# Side-chain changes in a minibinder against a bacterial response regulatory domain

The target was a bacterial protein containing a response regulatory domain, and the binder was a 77-residue minibinder. All structures and effects described here were computed, and none was confirmed by experiment.

Target sequence: MTASDTNRVRQSVVLLIAESPAASRELGEAIEALGCMCHAVHDLAQAENILTHYAPDCVVMNYATPDGHGAELIGLLRRRMMHKRTPIVLITGEITEVELERAIMHGIYAYLAKPFRVEELQRLVGAAIADYHTARLRKP

Starting design: MPSKKEKRKLLIKLMIELWENMDDPEAKRKIIEQAAEVASEFKDKYADEIRELLSNGASPTEVVRILIEMYQDLRKE

Backbone model:
């Protein structure tokens, strides 16, 4: 789906959760190149508040915790979401089998380990949005 | 045949191996081929999707997505 293809339908919205504006700039540009609106936040409390009141089409989480609690944060966000099936794409550094399993149990759509190419993120986000929209159309 | 717990562990291991071998095209292809064989024990659609990805350039991130979906299916049973 290109930007021109989305002009006749509502533009897809991606919530990007990143530690800082610098950490989010390249990722946000890559997401917007898909034709999406990217809403970047850098505060987990702000992300939780937004998700309680607004349903993006995809969440991209590029957020490290000092304690390695990434999987637990996904659980917190999932519990706050208006739509429990909103896809979450997790970006992180090295991850153990235990941490990956926990993230999957909290319902991530996909996992993207650093280092990665921007095109990989774009394909994953595009697929997540497409799958999400397809599931909503088929849902009785 | 492996138990559901053993199948879940295998899926997690395949995901990690794909990431660890992203810079080795031949290792990556072999791991994705193994993923397709595992997927044939789940649903034909998963095996078909993984094999199609192999034909189109073997995207490991998309294969991982399918492996995640397969894991979720095991949890529902």
């Amino acid at each position: 789906m290109t930007a021109s293809d989305t002009n006749r339908v509502r533009q897809s919205v991606v919530l990007l959760i990143a530690e800082s504006p610098a950490a989010s700039r390249e990722l946000g540009e890559a997401i917007e190149a898909l034709g999406c609106m990217c809403h970047a936040v850098h505060d987990l409390a702000q992300a939780e508040n937004i998700l309680t009141h607004y349903a993006p089409d995809c969440v991209v989480m590029n957020y490290a915790t000092p304690d390695g609690h990434g999987a637990e944060l996904i659980g917190l966000l999932r519990r706050r979401m208006m739509h429990k099936r909103t896809p979450i794409v997790l970006i992180t550094g090295e991850i153990t089998e235990v941490e990956l399993e926990r993230a999957i149990m909290h319902g991530i759509y996909a996992y993207l380990a650093k280092p990665f190419r921007v095109e990989e993120l774009q394909r994953l986000v595009g697929a997540a949005i497409a799958d999400y929209h397809t599931a909503r159309l088929r849902k009785p | 045949m492996p138990s559901k717990k053993e199948k879940r562990k295998l899926l997690i291991k395949l995901m990690i191996e794909l990431w660890e071998n992203m810079d080795d095209p031949e290792a990556k292809r072999k791991i994705i081929e193994q993923a397709a064989e595992v997927a044939s024990e789940f649903k034909d659609k998963y095996a078909d999707e993984i094999r199609e990805l192999l034909s189109n350039g073997a995207s490991p991130t998309e294969v991982v997505r399918i492996l995640i979906e397969m894991y979720q299916d095991l949890r529902k049973e």

The starting design met the target with two helices. On binder helix 1, I12, M15 and I16 gathered around target L100, while W19 rested on target A113. On binder helix 4, I68, Y71 and Q72 surrounded target I104, with T61 and R65 to one side and R75 to the other. Each new design changed the binder of the best design so far and was compared with it.

## Helix 4 and its surroundings

The first change was R65N, replacing an arginine that lay against target Y109 and formed a salt bridge with target D131. In its presence, predicted binding appeared diminished, and it was not kept. The asparagine touched target A110 instead, probably being too short to reach the former partners, and it had no charge to pair with D131.

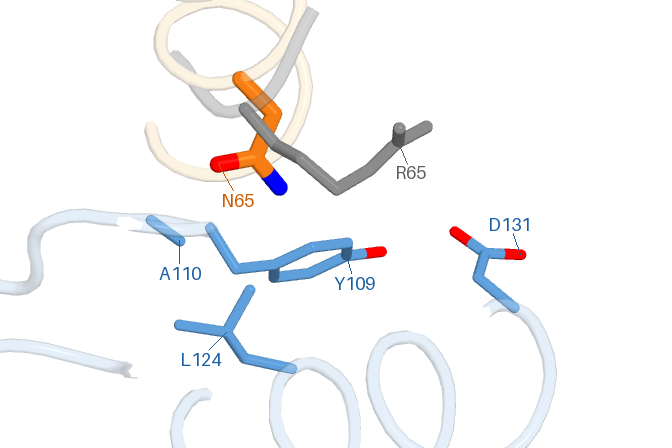
R65N near target Y109, A110 and D131, with the old side chain gray, the new one orange and target residues blue. Here and below, any dashes link polar atoms that lie close in one sampled model; some don't hold up in repeat predictions, and the text doesn't count them.

Binding was next evaluated for M15L+Y71Q. Binder M15 had touched target L100 and I104, while Y71 had covered target E101, I104 and M105 and hydrogen-bonded to E101. The pair badly hurt predicted binding and was dropped. No reliable pose emerged. Losing the broad aromatic ring was a plausible cause, although the two changes were not separated.

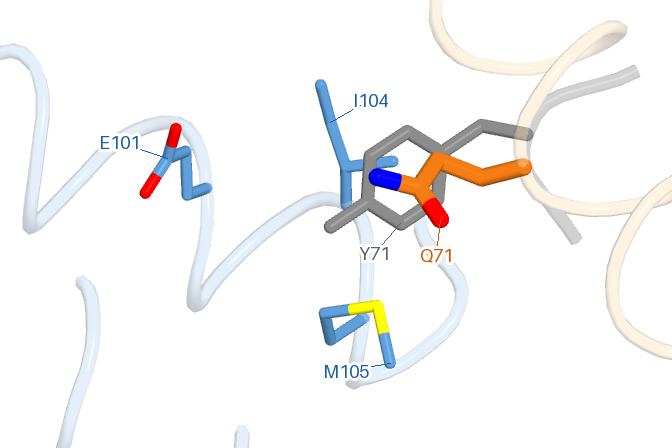
Y71Q beside target E101, I104 and M105.

I68N replaced an isoleucine nestled against target I104, I108 and A110. The variant's predicted affinity was far lower, and it was discarded. It could not be placed on the target with confidence, suggesting that a polar amide was a poor match for this nonpolar patch.

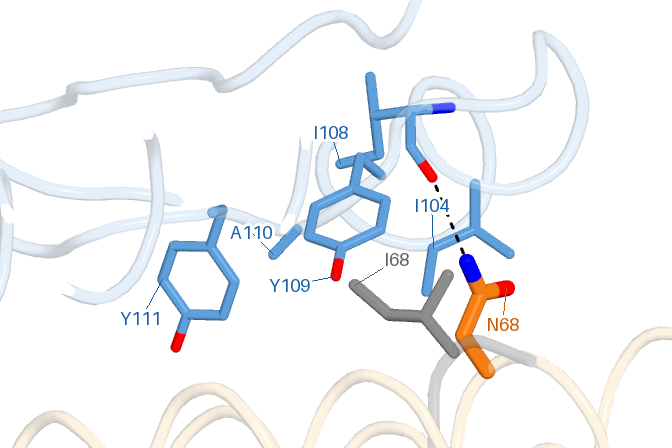
I68N among target I104, I108 and A110.

M22L altered a binder loop residue that had no consistent contact with the target. It made for an essentially unchanged binder in the prediction and was not adopted. Leucine made no lasting contact either, so the exchange apparently offered the target nothing new.

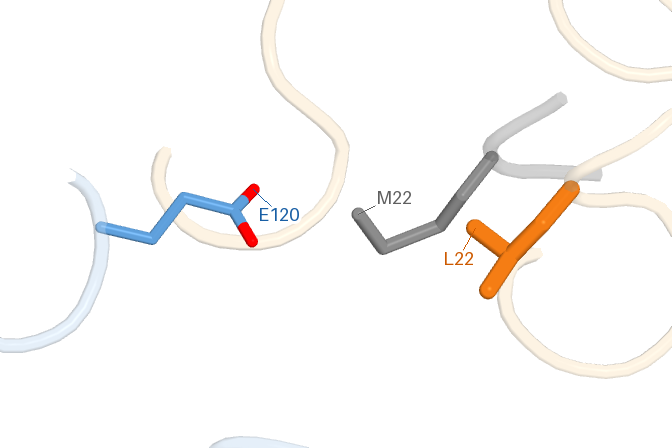
M22L with target E120 nearby.

## Helix 1 and the adjoining loop

W19E+R65F replaced the tryptophan resting on target A113 and the arginine that met target Y109 and D131. With these changes, the modelled hold on the target loosened, and the starting design remained in place. Binder E19 touched target Y111 and A113. F65 retained Y109 but could not form the salt bridge, and binder I68 lost target I108. As with R65N, the missing charge may have contributed.

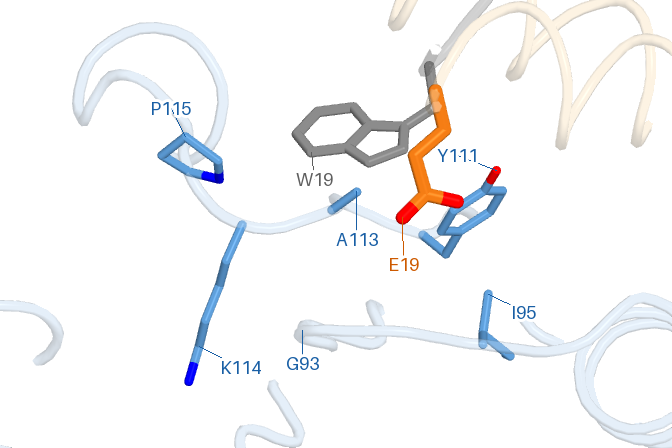
W19E near target Y111, A113 and P115.

I12H+K13Y changed an isoleucine lying against target E97, L100 and E101, and a lysine that only grazed E97. The variant's predicted grip loosened sharply, and it was set aside. Its pose was uncertain. A polar ring at position 12 may have fitted poorly beside L100, but the tyrosine could also have been responsible.

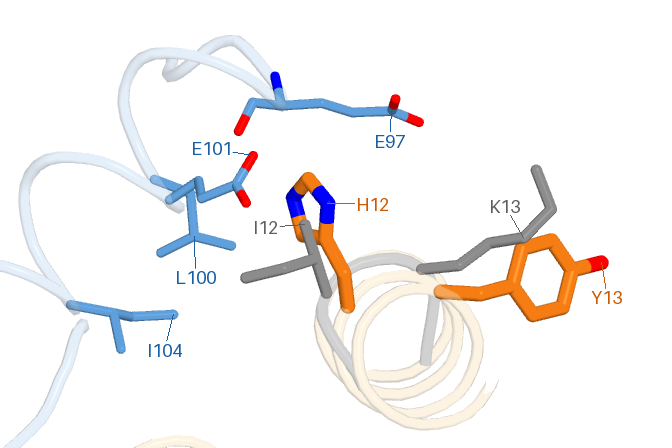
I12H+K13Y facing target E97, L100 and E101.

M15I+W19E replaced the methionine on target L100 and I104 and the tryptophan on target A113. In the presence of this pair, predicted binding appeared enhanced, and both changes were carried forward. Binder I15 kept L100, and E19 again reached target Y111 and A113. Binder Q72 gained contact with target I104 and a hydrogen bond to the I108 backbone, while binder I12 lost L100 and I68 lost I108. The helices may have settled differently. W19E had now appeared in both a weaker and a stronger prediction, so its own contribution was unresolved.

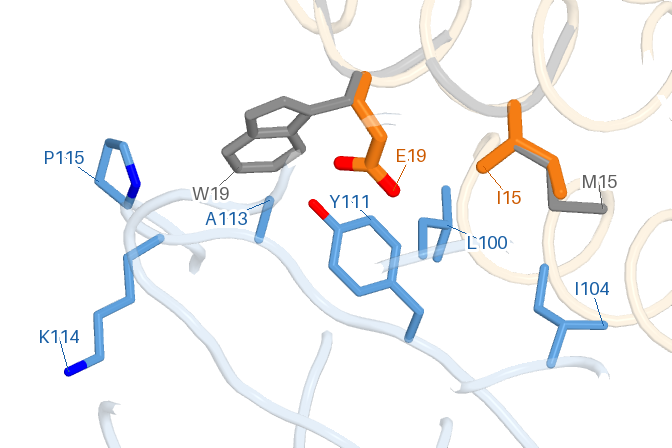
M15I+W19E beside target L100, I104, Y111 and A113.

I12N+V64F was then evaluated. Binder I12 had been touching target E97 and E101, and V64 had just brushed target Y111. The pair severely hurt predicted binding and was not retained. No dependable pose was found. Either a polar group at position 12 or crowding by the phenylalanine could have explained this.

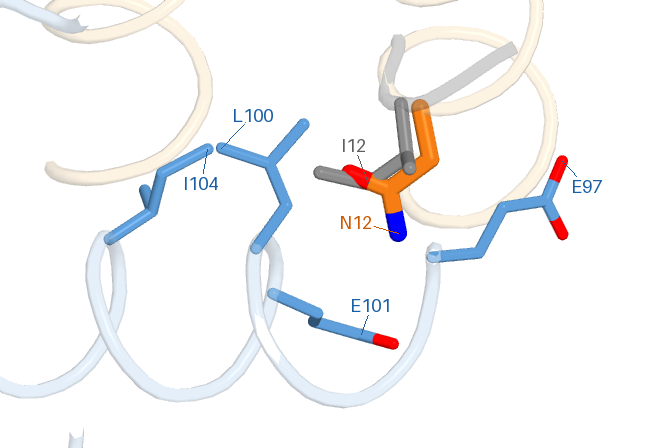
I12N laid onto the earlier design's pose, near target E97, L100 and E101.

I12L changed the same isoleucine, with its contacts to target E97 and E101, on its own. Predicted affinity was similar to that of the best design so far, which was kept. Leucine added contact with target L100 as binder I16 lost it, so the two effects may have cancelled.

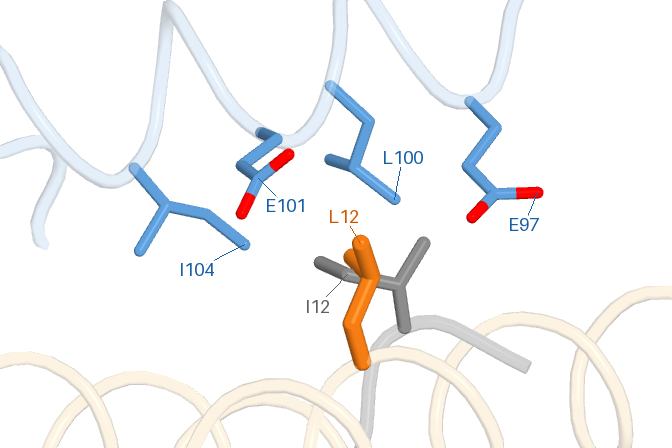
I12L against target E97, L100 and E101.

I12V+M22K+R75D combined another replacement of that isoleucine with changes to the unengaged loop methionine and to the arginine lying on target M105. Together they made for a better predicted binder, and all three were carried forward. Binder V12 touched target E97, L100 and E101, whereas D75 made no persistent contact. K22 hydrogen-bonded to the backbone of target A113 and P115, and binder E19 gained a bond to the A113 backbone. Lysine can reach and donate to backbone carbonyls, which leucine could not, but no single change could be credited.

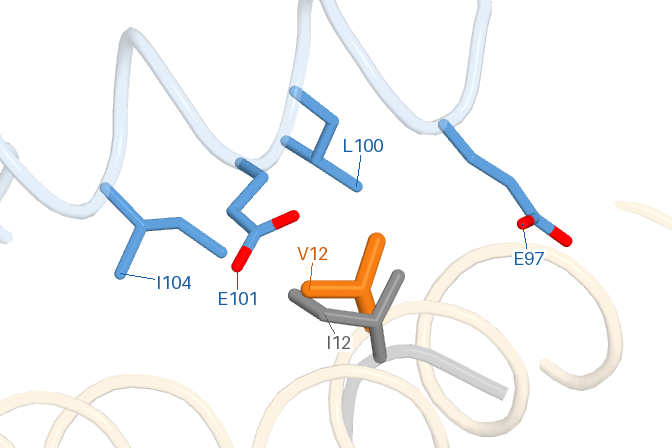
I12V against target E97, L100 and E101.

## The face shared by helices 1 and 4

I15K+E19R+I68M changed residues that all touched target Y111. Binder I15 also met target L100, E19 touched and hydrogen-bonded to target A113, and I68 met target I104 and A110. With these changes, the predicted hold loosened greatly, and none was kept. The pose became unreliable. Placing a charge among nonpolar groups at position 15 was one possible cause, alongside the charge reversal at 19 and the altered shape at 68.

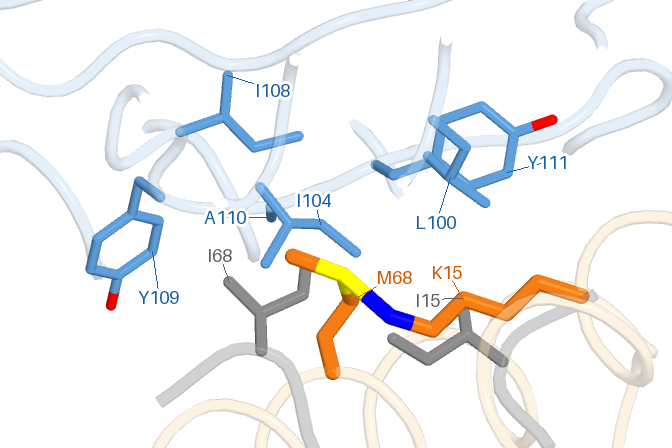
I15K+I68M near target L100, I104, A110 and Y111.

I15V+Y71Q shortened the isoleucine on target L100 and Y111 and replaced the tyrosine spanning target E101, I104 and M105. The modelled grip loosened markedly, and the pair was dropped. Binder V15 retained both partners, but Q71 kept only I104. Binder R8 gained contact with E101, while E19 lost its backbone bond to target A113. Both designs containing Y71Q had fared much worse, pointing to the ring without isolating it.

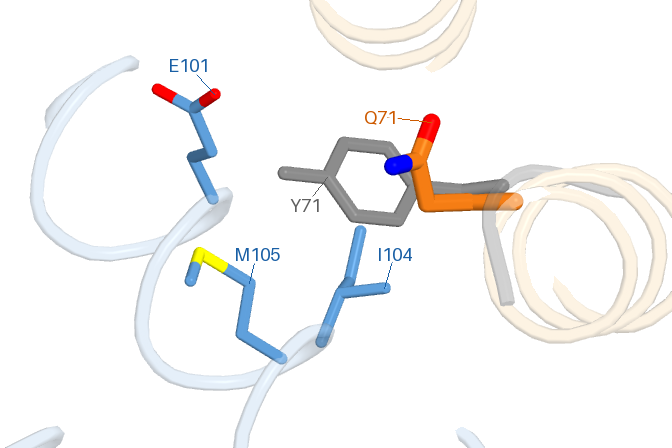
Y71Q facing target E101, I104 and M105.

R8K+K13R exchanged basic residues that lay at the fringes of target E101 and E97, respectively. In their presence, predicted binding appeared unaffected, and they were not adopted. Both contacts stayed marginal, as might be expected when charge is preserved at the edge of an interface.

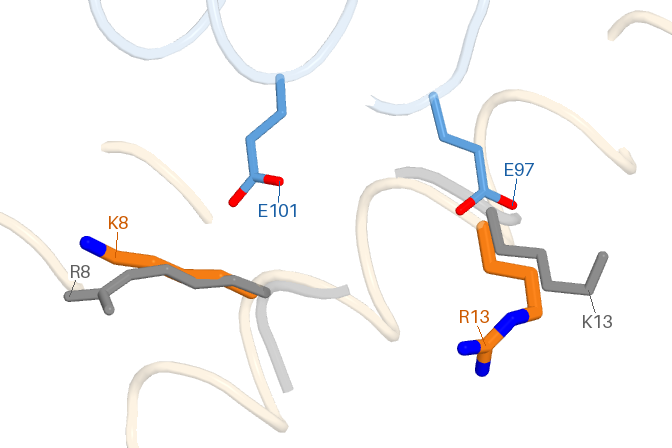
R8K+K13R near target E97 and E101.

Binding was also evaluated for I16R+V64F. Binder I16 had lain against target E97 and L100, and V64 against target Y111. The pair hurt predicted binding heavily and was discarded. R16 retained E97 and hydrogen-bonded to the backbone of target I95 but gave up L100, while F64 stayed on Y111. Binder E19 and K22 lost their bonds to the target backbone, suggesting that one or both larger side chains had displaced that end of helix 1.

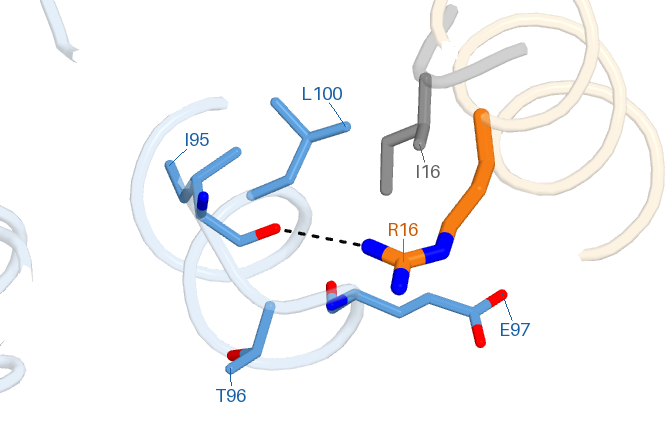
I16R beside target I95, E97 and L100.

K9R+I68T changed a lysine that skimmed target E97 and the isoleucine on target I104, A110 and Y111. The variant's predicted affinity was lower, and it was not kept. Binder R9 remained marginal, whereas T68 retained only I104. The smaller, more polar threonine was the likelier cause, in keeping with I68N.

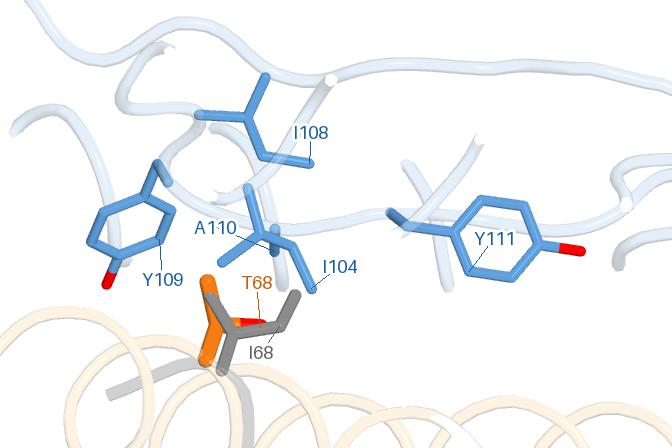
I68T beside target I104, A110 and Y111.

K13A+Y71F trimmed a lysine at the margin of target E97 and removed the tyrosine hydroxyl, which had been bonded to target E101. The pair made for a practically unchanged binder in the prediction and was not taken up. Binder A13 remained peripheral, and F71 still covered target E101, I104 and M105 without the hydrogen bond. Set beside the Y71Q designs, this implied that the ring mattered more than its hydroxyl.

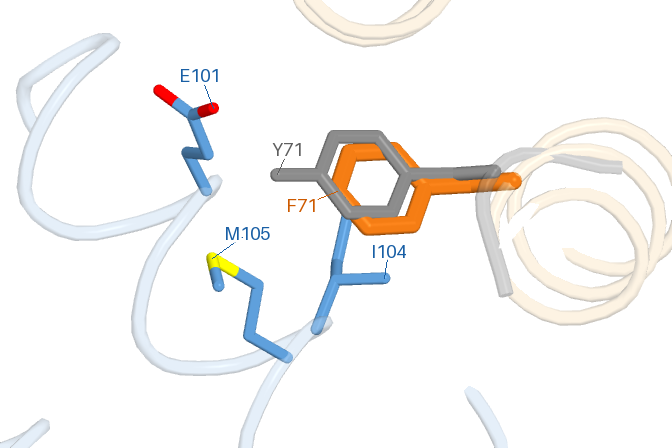
Y71F over target E101, I104 and M105.

R8L+T61S replaced an arginine that grazed target E101 and a threonine that touched target L124 and hydrogen-bonded to target E120. With this pair, the computed hold loosened drastically, and neither change was retained. Binder L8 had no regular partner, and S61 bonded to the backbone of target Y111 instead. Binder K13, L67 and I68 gained contact with target E97, I104 and I108, respectively, but binder I15 lost target L100 and Y111, and E19 lost its bond to target A113. The binder seemed to have shifted at the expense of central contacts.

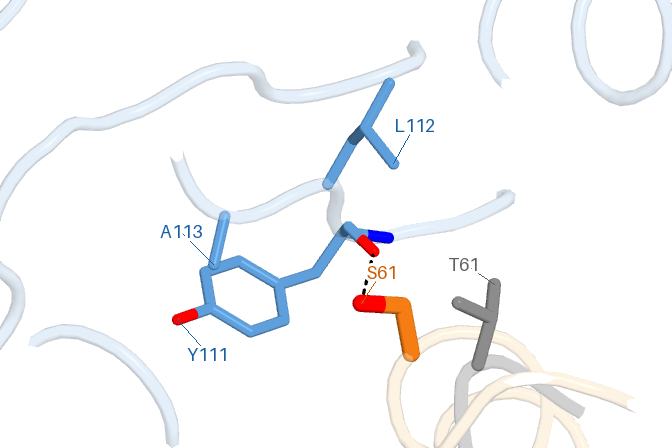
T61S near target Y111, L112 and A113, with the old binder laid onto the new pose.

## The loop and the periphery

D23Y changed a binder loop aspartate that had no stable target partner. The variant's predicted grip tightened, and the change was carried forward. Tyrosine lay against target R117 and E120 and hydrogen-bonded to E120 and the R117 backbone. It probably extended the interface, and removing a negative charge near E120 may also have helped.

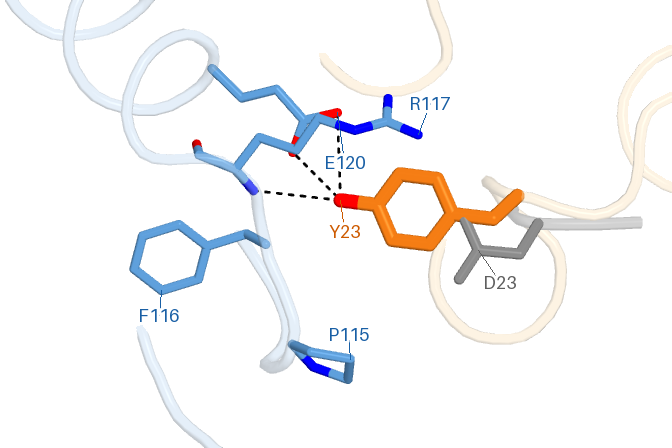
D23Y beside target P115, F116, R117 and E120.

M1S+S55D changed the binder's first residue and a serine in helix 3, neither of which had engaged the target consistently. In their presence, predicted binding appeared enhanced, and both were kept. Neither new residue made a lasting target contact, so the contacts did not explain the gain.

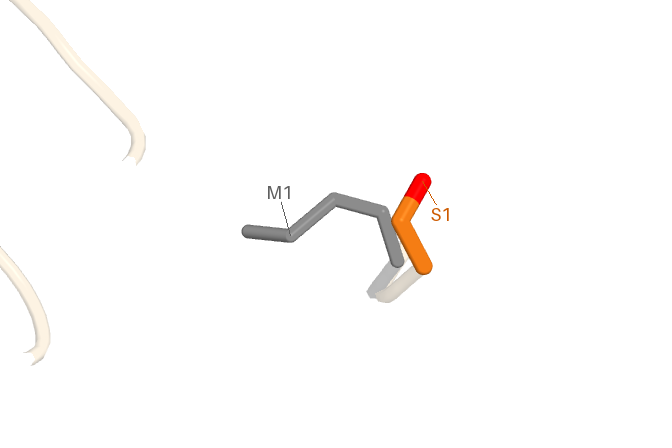
M1S, with no target residue close enough to be drawn.

## The resulting interface

The best design overall carried M1S+I12V+M15I+W19E+M22K+D23Y+S55D+R75D. It was predicted to bind far better than the starting design, with a confidently modelled interface.

Final design: SPSKKEKRKLLVKLIIELEENKYDPEAKRKIIEQAAEVASEFKDKYADEIRELLDNGASPTEVVRILIEMYQDLDKE

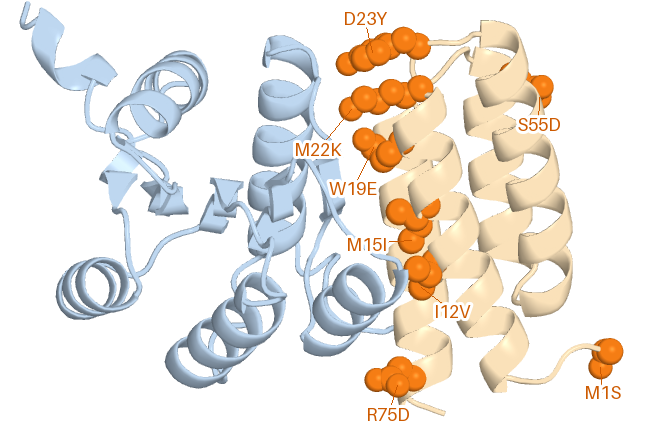
The final complex, with the target pale blue, the binder pale orange and side chains that differ from the start shown as orange spheres.

The predictions favored a nonpolar center covering target L100, I104, A110 and Y111. This called for aliphatic side chains at binder positions 12, 15, 16 and 68, with valine, leucine and isoleucine all accommodated at 12. Position 71 favored an aromatic ring across target E101, I104 and M105. Around that center, the favored design reached the target backbone through binder E19, K22 and Q72, and extended to target R117 and E120 through Y23. Arginine was preferred at binder position 65 beside target Y109, although its salt bridge was absent from the final model.

The predictions argued against polar or charged replacements at binder positions 12, 15, 16 and 68, glutamine at 71, phenylalanine at 64 and R8L+T61S. Most of that evidence came from combined changes, and only I68N isolated a large loss.